# Designing a minibinder against a winged helix-turn-helix regulator

The target is a winged helix-turn-helix transcriptional regulator from Pirellulales, possibly one domain of the full protein.

Target sequence: MSEEAAGKETDLGRWEERARLLRTIAQPIRLMILESLCEGPQCVADINALIAIPQPHLSQHIAALREAKLIACHVNGSLRCYYILKPTLVRRLIRLLSAEHAERERDRAAVIREARRRRESRGPKPGSANRTGG

Starting minibinder: SLPPLTREEARRLIRRDARRAVRLGRRIARRTGSPEDRRLYRRLRRYYEALVSGKGRPSLVGMYAAIARAFRRAGASEEALERLAHYFRVVIFQ

Folding the sequences together gives this model.
């Protein structure tokens, strides 16, 4: 890798960046703001009227979302309005969080049987630890 | 102070106000012809259709903002806007 790329890209470093993003949005007010903006630009006055929190606290949430480069400001006269900078990312996140996921609970016995099979197929083998077929 | 509402009552009042907002948004878009007002009208229609059909998962914050904008453009009082916000808060927080 080039010297510039080597300074930026470790597997842990990529996960730290993703974790930072998640920490930024892991707040109910911020998620509600993002959901709203996925449907179009919103002015802060309308958000504040519905989410009855002190204006400095709302401003802090907005600032955090701007700092994370998720939203941008558009000034229309005296009105401050915001829009999504990363609409595909945010829409998919909101849909994922909002959806009911059809999950089948894994059978404990089946999980234990699979783990046992994997251990036996990787047991004391001379040479490679690879499975056949792979 | 605003009277207590059940979630069902709040949903009925939201549907009523969404329908009113569609009518107001249509008049505003016809009067001004602006792309912004046409976009507002289309958003109001989408929200109202979602409420009637039960289809989709529209943002309640976004729906409030669109209806409130139509009401403000039509000269609604601050008391009417606060009642609208109250209906949405009941659905969101209760």
């Amino acid at each position: 890798m080039s010297e510039e790329a080597a300074g930026k890209e470790t597997d842990l470093g990529r996960w730290e960046e993703r974790a930072r993003l998640l920490r930024t949005i892991a707040q109910p007010i911020r998620l509600m703001i993002l959901e709203s903006l996925c449907e179009g630009p919103q002015c802060v006055a309308d958000i504040n009227a519905l989410i009855a929190i002190p204006q400095p606290h709302l401003s802090q949430h907005i600032a955090a979302l701007r700092e994370a480069k998720l939203i941008a400001c558009h000034v229309n006269g005296s009105l401050r309005c915001y829009y999504i900078l990363k609409p595909t990312l945010v829409r998919r996140l909101i849909r994922l969080l909002s959806a009911e996921h059809a999950e089948r609970e894994r059978d404990r016995a089946a999980v234990i049987r699979e783990a046992r099979r994997r251990r036996e197929s990787r047991g004391p083998k001379p040479g490679s630890a690879n499975r056949t077929g792979g | 102070s605003l009277p207590p509402l059940t979630r069902e009552e709040a949903r009925r009042l939201i549907r009523r106000d969404a329908r009113r907002a569609v009518r107001l948004g249509r008049r505003i878009a016809r009067r001004t012809g602006s792309p912004e007002d046409r976009r507002l009208y289309r958003r109001l229609r989408r929200y109202y259709e979602a409420l009637v059909s039960g289809k989709g998962r529209p943002s309640l914050v976004g729906m409030y903002a669109a209806i409130a904008r139509a009401f403000r453009r039509a000269g609604a009082s601050e008391e009417a806007l606060e009642r609208l916000a109250h209906y949405f808060r009941v659905v969101i927080f209760q």

All structures and effects on binding here are computed rather than measured, and may be mistaken.

## Trial 1: A68->N

The change A68->N is predicted to strengthen binding greatly. In the binder's third helix, A68 makes no lasting contact with the target, whereas N68 lies against target D46 and hydrogen-bonds to it. An amide can donate a hydrogen bond to a carboxylate, as a methyl group cannot, which plausibly explains the gain.

The pose also shifts. Binder R43 gains a salt bridge to target E39, binder S59 trades its backbone hydrogen bond to E39 for a bond to target E35, and binder V61 reaches E35 too. Binder Y64 gives up its packing against target D46 and A49. This variant becomes the best design so far.

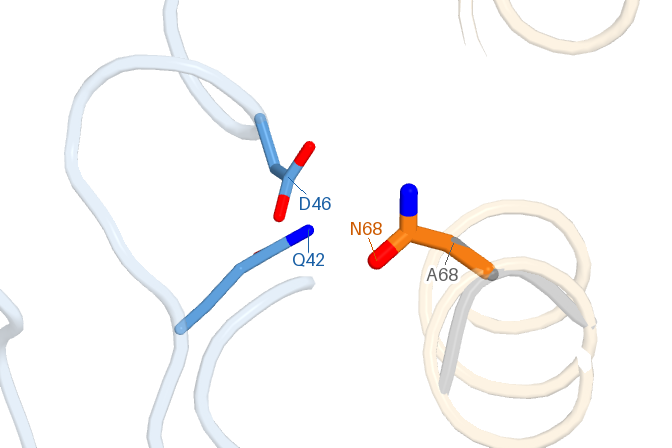
A68->N near target Q42 and D46, with the old binder laid onto the new pose, the old side chain in gray, the new one in orange and target residues in blue. In every panel, a dashed line is a polar contact in that particular model; the text follows the consensus of the predictions, so the two can differ.

## Trial 2: V61->I/A66->K/A85->S

With V61->I/A66->K/A85->S, the binder is predicted to bind far worse than the best design so far. Before the changes, V61 in the third helix nestles among target M32, E35, S36 and L50, A66 rests on target E39, and A85 in the fourth helix meets target A49. The variant has no reliable placement, so its contacts are unknown. Larger side chains at 61 and 66 may crowd a close fit, but none of the changes can be singled out, and all are dropped.

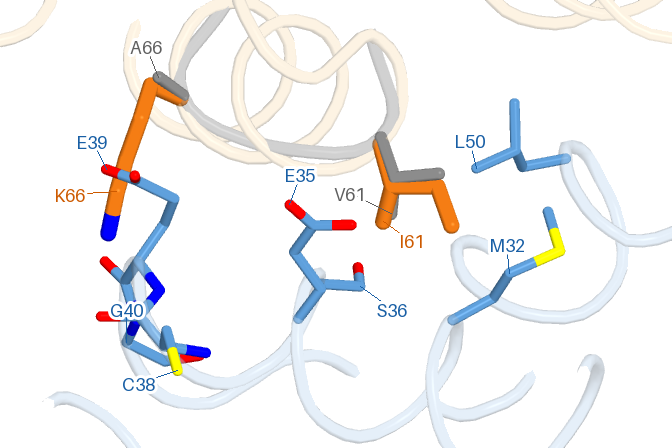
V61->I and A66->K laid onto the earlier pose, near target M32, E35, S36, E39 and L50.

## Trial 3: D17->S

The calculation disfavors D17->S. This position in the binder's first helix has no steady contact with the target as either residue, yet the pose moves. Binder R43 loses its salt bridge to target E39, and binder S59 and V61 let go of target E35. In exchange, S59 contacts target S36 and E39, and binder R69 pairs with target D46. The effect seems indirect, and the contacts do not show how it arises. D17 stays.

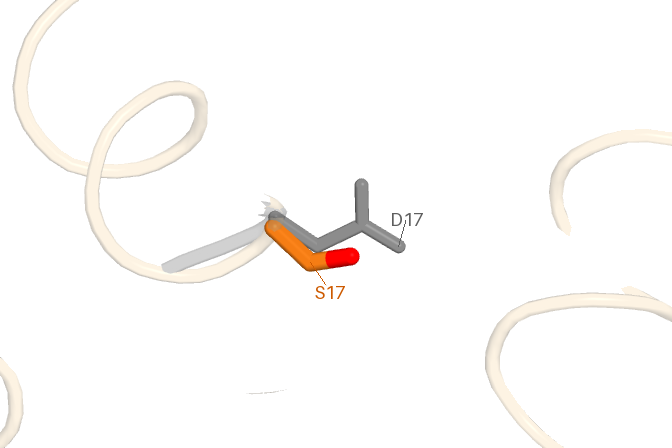
D17->S, with the old binder laid onto the new pose and no target residue near enough to draw.

## Trial 4: Y64->L/A66->G/R72->M

A large weakening of binding is predicted for Y64->L/A66->G/R72->M. All lie in the binder's third helix, where Y64 hydrogen-bonds to the backbone of target D46 and leans on target L50, A66 touches target E39, and R72 forms a salt bridge with D46. Leucine lacks the hydroxyl, methionine lacks the charge, and glycine tends to loosen a helix. Any of these could be why the model cannot settle on a complex. The changes are discarded.

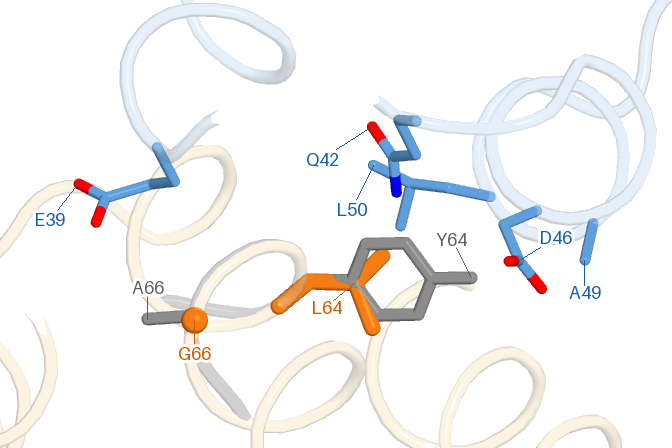
Y64->L and A66->G laid onto the earlier pose, near target E39, Q42, D46, A49 and L50.

## Trial 5: E8->A

E8->A is predicted to leave binding essentially unchanged. Neither glutamate nor alanine at this position in the binder's first helix engages the target, so the charge appears to matter little. The best design so far keeps E8.

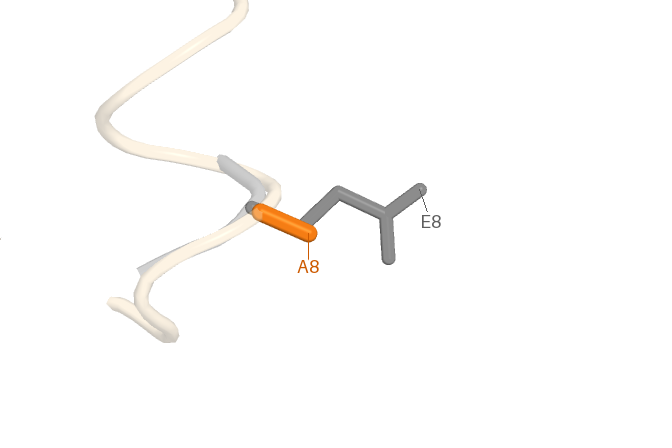
E8->A, with no target residue close enough to show.

## Trial 6: R57->H/V61->M/G62->R

The combination R57->H/V61->M/G62->R is strongly disfavored by the calculation. Binder R57, in a loop, only grazes target E100. V61 fills its site beside target M32 and L50, and G62 sits just within reach of target E35 and E39. An arginine might seem suited to those acids, but the space left by a glycine may be too small for it, and methionine also needs more room than valine. With no trustworthy pose, crowding remains a guess. None of the changes is kept.

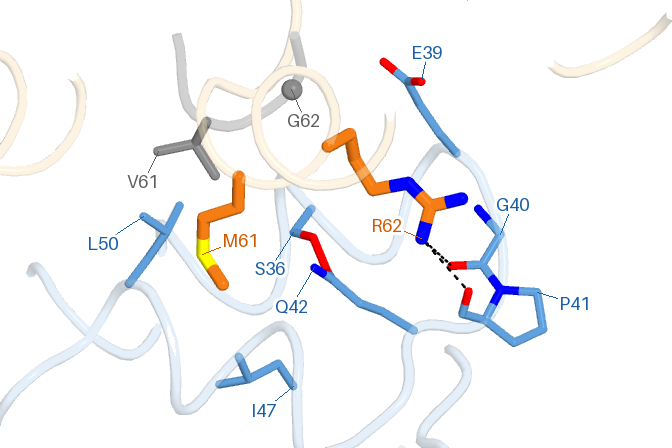
V61->M and G62->R near target S36, E39, Q42, I47 and L50.

## Trial 7: E36->D/E82->Q/H86->Q

The binder carrying E36->D/E82->Q/H86->Q is predicted to bind better. Position 36 is in its second helix and 82 and 86 are in its fourth, and none holds a contact with the target before or after. The only new feature brings binder R39 near target R91, a meeting of like charges that would not ordinarily help. The contacts therefore leave the gain unexplained. The changes are carried forward together in the best design so far.

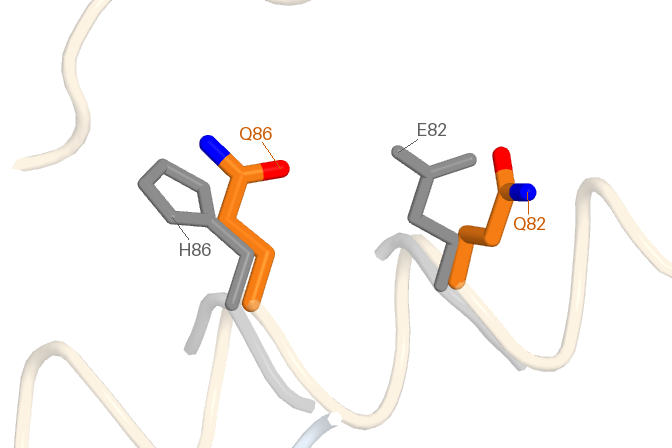
E82->Q and H86->Q, with no target residue within drawing range.

## Trial 8: Y47->E/R57->L/R72->K

Y47->E/R57->L/R72->K is predicted to weaken binding sharply. Y47, in the binder's second helix, lies against target E39 and hydrogen-bonds to it. Glutamate loses that contact and may be repelled by the acid. Binder K72 keeps the salt bridge to target D46 but not the packing that arginine supplies, and binder N68 loses its hold on D46 as well. New packing of binder L57 on target E100, and of binder R43 on E39, apparently cannot offset these losses. The variant is set aside.

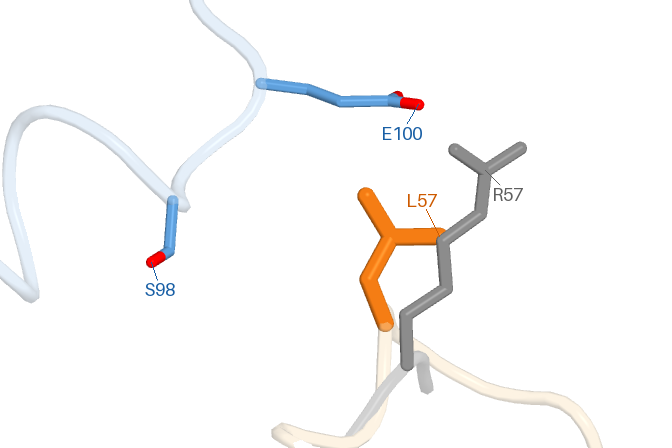
R57->L beside target S98 and E100.

## Trial 9: K55->R/N68->L/I92->L

For K55->R/N68->L/I92->L, the prediction is much worse binding. The binder's loop position 55 stays clear of the target, and L92 in the fourth helix meets target L50 just as I92 does. The clearest difference is at 68, where leucine still touches target D46 but cannot hydrogen-bond to it. Binder R72 also stops packing against D46. A nonpolar group beside that carboxylate is the likeliest cost, although this trial does not isolate it. The changes are not retained.

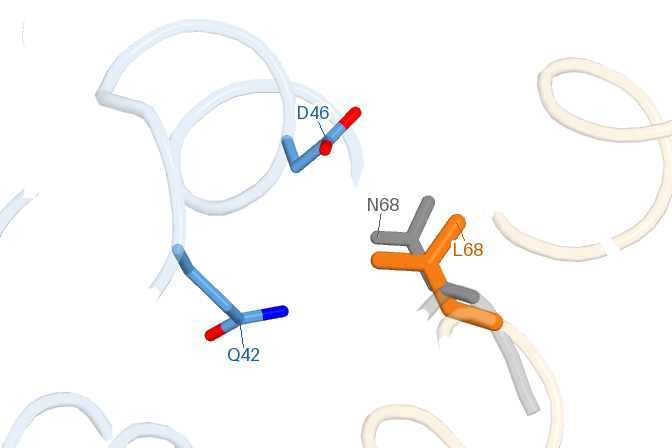
N68->L beside target Q42 and D46.

## Trial 10: R46->E/E49->R/R69->I

The calculation favors R46->E/E49->R/R69->I. Binder positions 46 and 49, in the second helix, swap charges without engaging the target. In the third helix, R69 hydrogen-bonds to the backbone of target P41, whereas I69 packs along target E39, G40 and Q42, where a helix gives way to a loop. Binder N68 adds a hydrogen bond to Q42, and binder R39 now rests against target R91.

A compact, branched side chain may fit this turn better than a long, flexible one, but the charge swap could also contribute. All these changes enter the best design so far.

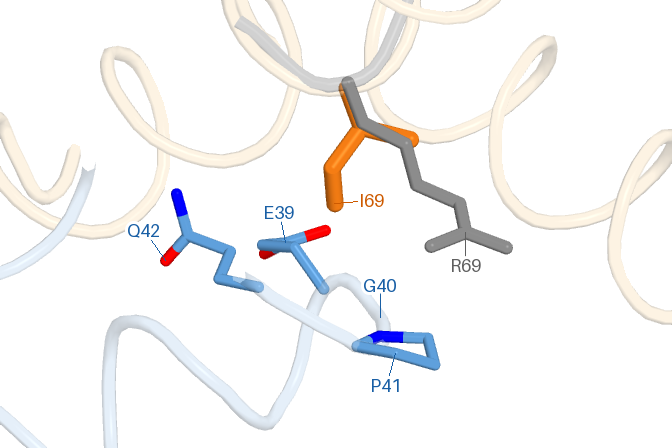
R69->I against target E39, G40, P41 and Q42.

## Trial 11: R72->P

On its own, R72->P is predicted to weaken binding severely. Binder R72 lies against target D46 and pairs with its charge, and with proline no dependable pose emerges. Proline both removes the charge and disrupts a helix's backbone hydrogen bonding, so the loss may reflect damage to the third helix as well as the missing salt bridge. R72 remains.

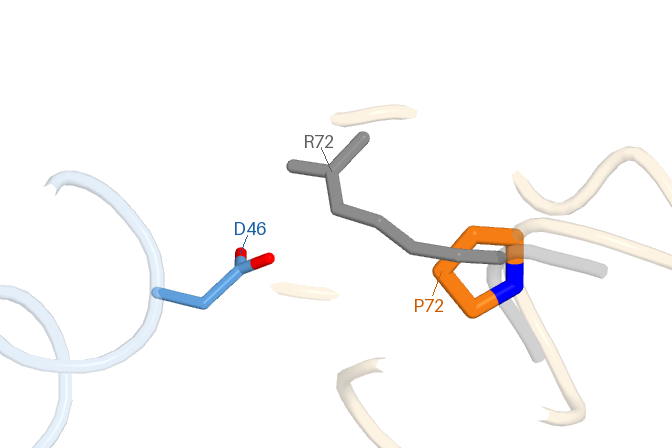
R72->P laid onto the earlier pose, beside target D46.

## Trial 12: G62->T/R72->D/A85->G

The variant G62->T/R72->D/A85->G is predicted to bind far worse. Threonine adds bulk where binder G62 skims target E35 and E39, aspartate replaces the partner of target D46 with a like charge, and glycine removes the methyl group that meets target A49. Repulsion at D46 is a reasonable suspect, but the complex is too uncertain to apportion the loss. The best design so far stands.

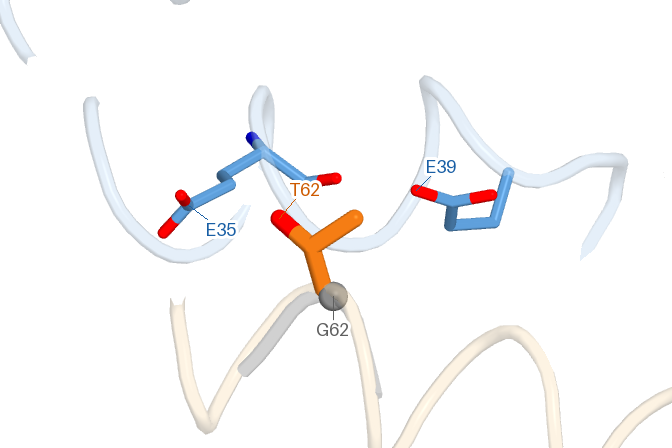
G62->T laid onto the earlier pose, near target E35 and E39.

## Trial 13: A18->V/N68->L/I69->R

A18->V/N68->L/I69->R is heavily disfavored by the calculation. Position 18, in the binder's first helix, stays away from the target. Binder L68 gives up the hydrogen bonds to target Q42 and D46 and touches target L50 instead. Binder R69 regains its bond to the backbone of target P41 and still meets G40, but lacks isoleucine's packing on E39 and Q42.

Target D46 also loses packing from binder Y64 and finds the like charge of binder E78 nearby. As in trial 9, the result suggests that D46 needs a polar partner at 68. The changes are dropped.

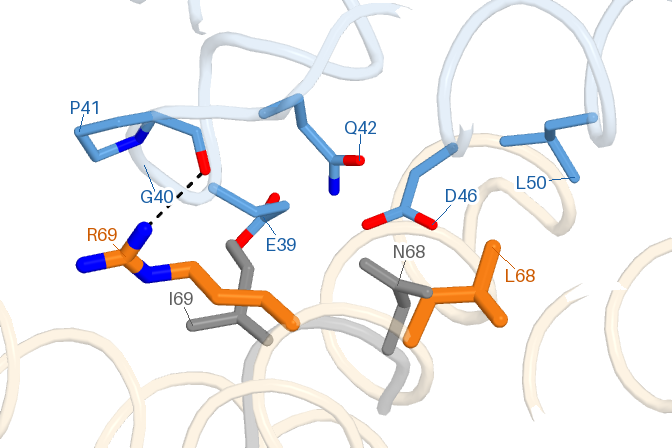
I69->R and N68->L near target E39, G40, P41, Q42, D46 and L50.

## Trial 14: R39->D/Y47->F/A65->H

Binding is predicted to weaken with R39->D/Y47->F/A65->H. Binder A65, in the third helix, sits against target S36 and E39. Histidine reaches further, hydrogen-bonding to S36 and Q42 and touching target D46 and I47. Its neighbors lose ground, however: binder V61 leaves target M32, Y64 no longer packs on D46, and N68 loses its bond to Q42.

Binder F47, lacking the hydroxyl, only brushes target E39, and binder D39 forms no pair with target R91 despite its opposite charge. The new contacts seem to be worth less than those lost, and the variant is not kept.

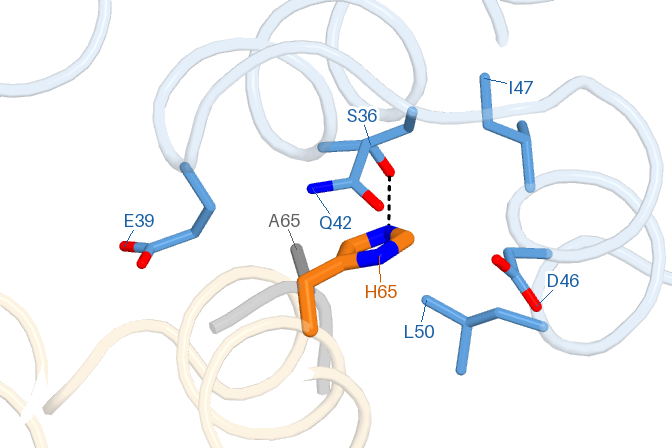
A65->H among target S36, E39, Q42, D46, I47 and L50.

## Trial 15: V61->F/I69->F/R72->H

With V61->F/I69->F/R72->H, the calculation predicts much worse binding. Binder F61 keeps target M32 and L50 and reaches I51, but loses E35 and S36. Binder F69 touches target P41 in place of the stretch that isoleucine covers, and binder H72 offers target D46 a hydrogen bond rather than a salt bridge. Packing of binder Y64 on D46 and of binder F93 on M32 also disappears. The rings may be too bulky for these shallow sites, though the lost charge could matter as well. The changes are discarded.

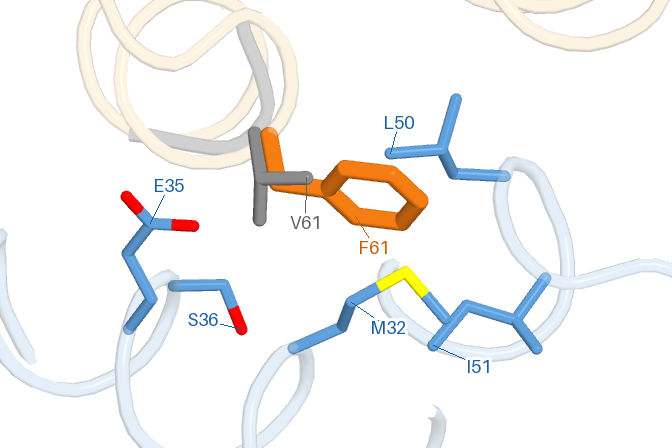
V61->F among target M32, E35, S36, L50 and I51.

## Trial 16: R39->P/A65->P/R72->A

The calculation strongly disfavors R39->P/A65->P/R72->A. Prolines enter the binder's second helix, where R39 meets target R91, and its third, where A65 meets target S36 and E39. Alanine at 72 cannot form the salt bridge to target D46. No credible pose results, as might be expected from distorted helices and a lost charge pair, and the changes are left out.

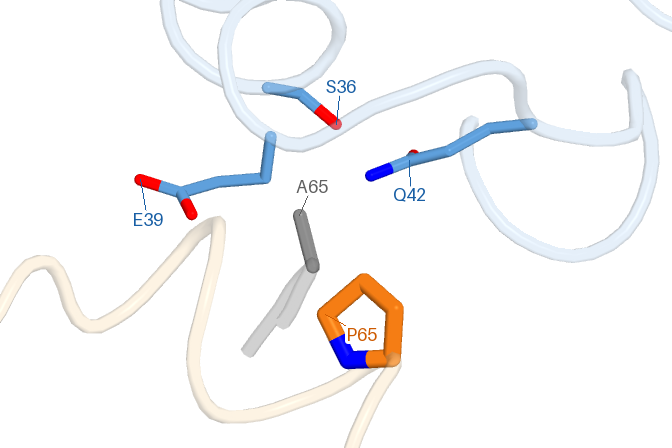
A65->P near target S36, E39 and Q42.

## What this target wants from a binder

The best design overall comes from trial 10 and carries E36->D/R46->E/E49->R/N68 in place of A68, along with R69->I/E82->Q/H86->Q. It is predicted to bind far better than the starting design, with a confidently modelled interface.

Final minibinder: SLPPLTREEARRLIRRDARRAVRLGRRIARRTGSPDDRRLYRRLREYYRALVSGKGRPSLVGMYAAINIAFRRAGASEEALQRLAQYFRVVIFQ

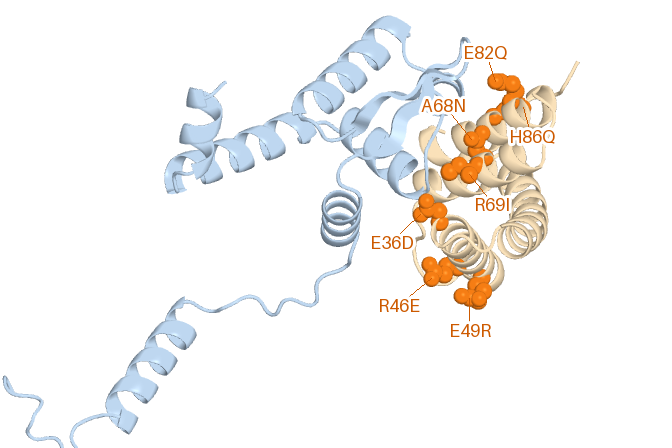
The final complex, with the target in pale blue, the binder in pale orange and the side chains that differ from the start as orange spheres.

The predictions favor hydrogen-bond donors and positive charge facing the target's acids. Target D46 is held by binder Y64, N68 and R72, and asparagine at 68, which also reaches target Q42, is the one gain isolated by a single change. Every variant that replaces R72 is disfavored, although only proline is tested alone. Target E39 takes a salt bridge from binder R43 and a hydrogen bond from Y47, while target E35 bonds to binder S59.

Between these polar contacts, the predictions favor compact side chains on the binder's third helix: valine at 61 against target M32 and L50, glycine at 62, alanine at 65 and 66, and isoleucine at 69 along target E39, G40 and Q42. From the fourth helix, binder A85, R89, I92 and F93 cover target A49, L50 and M32.

The calculation argues against added bulk at those close-fitting positions, leucine at 68, acidic residues facing target E39 or D46, and proline in the contacting helices. Most of this evidence comes from combined changes, so it describes trends more securely than the effect of any one residue.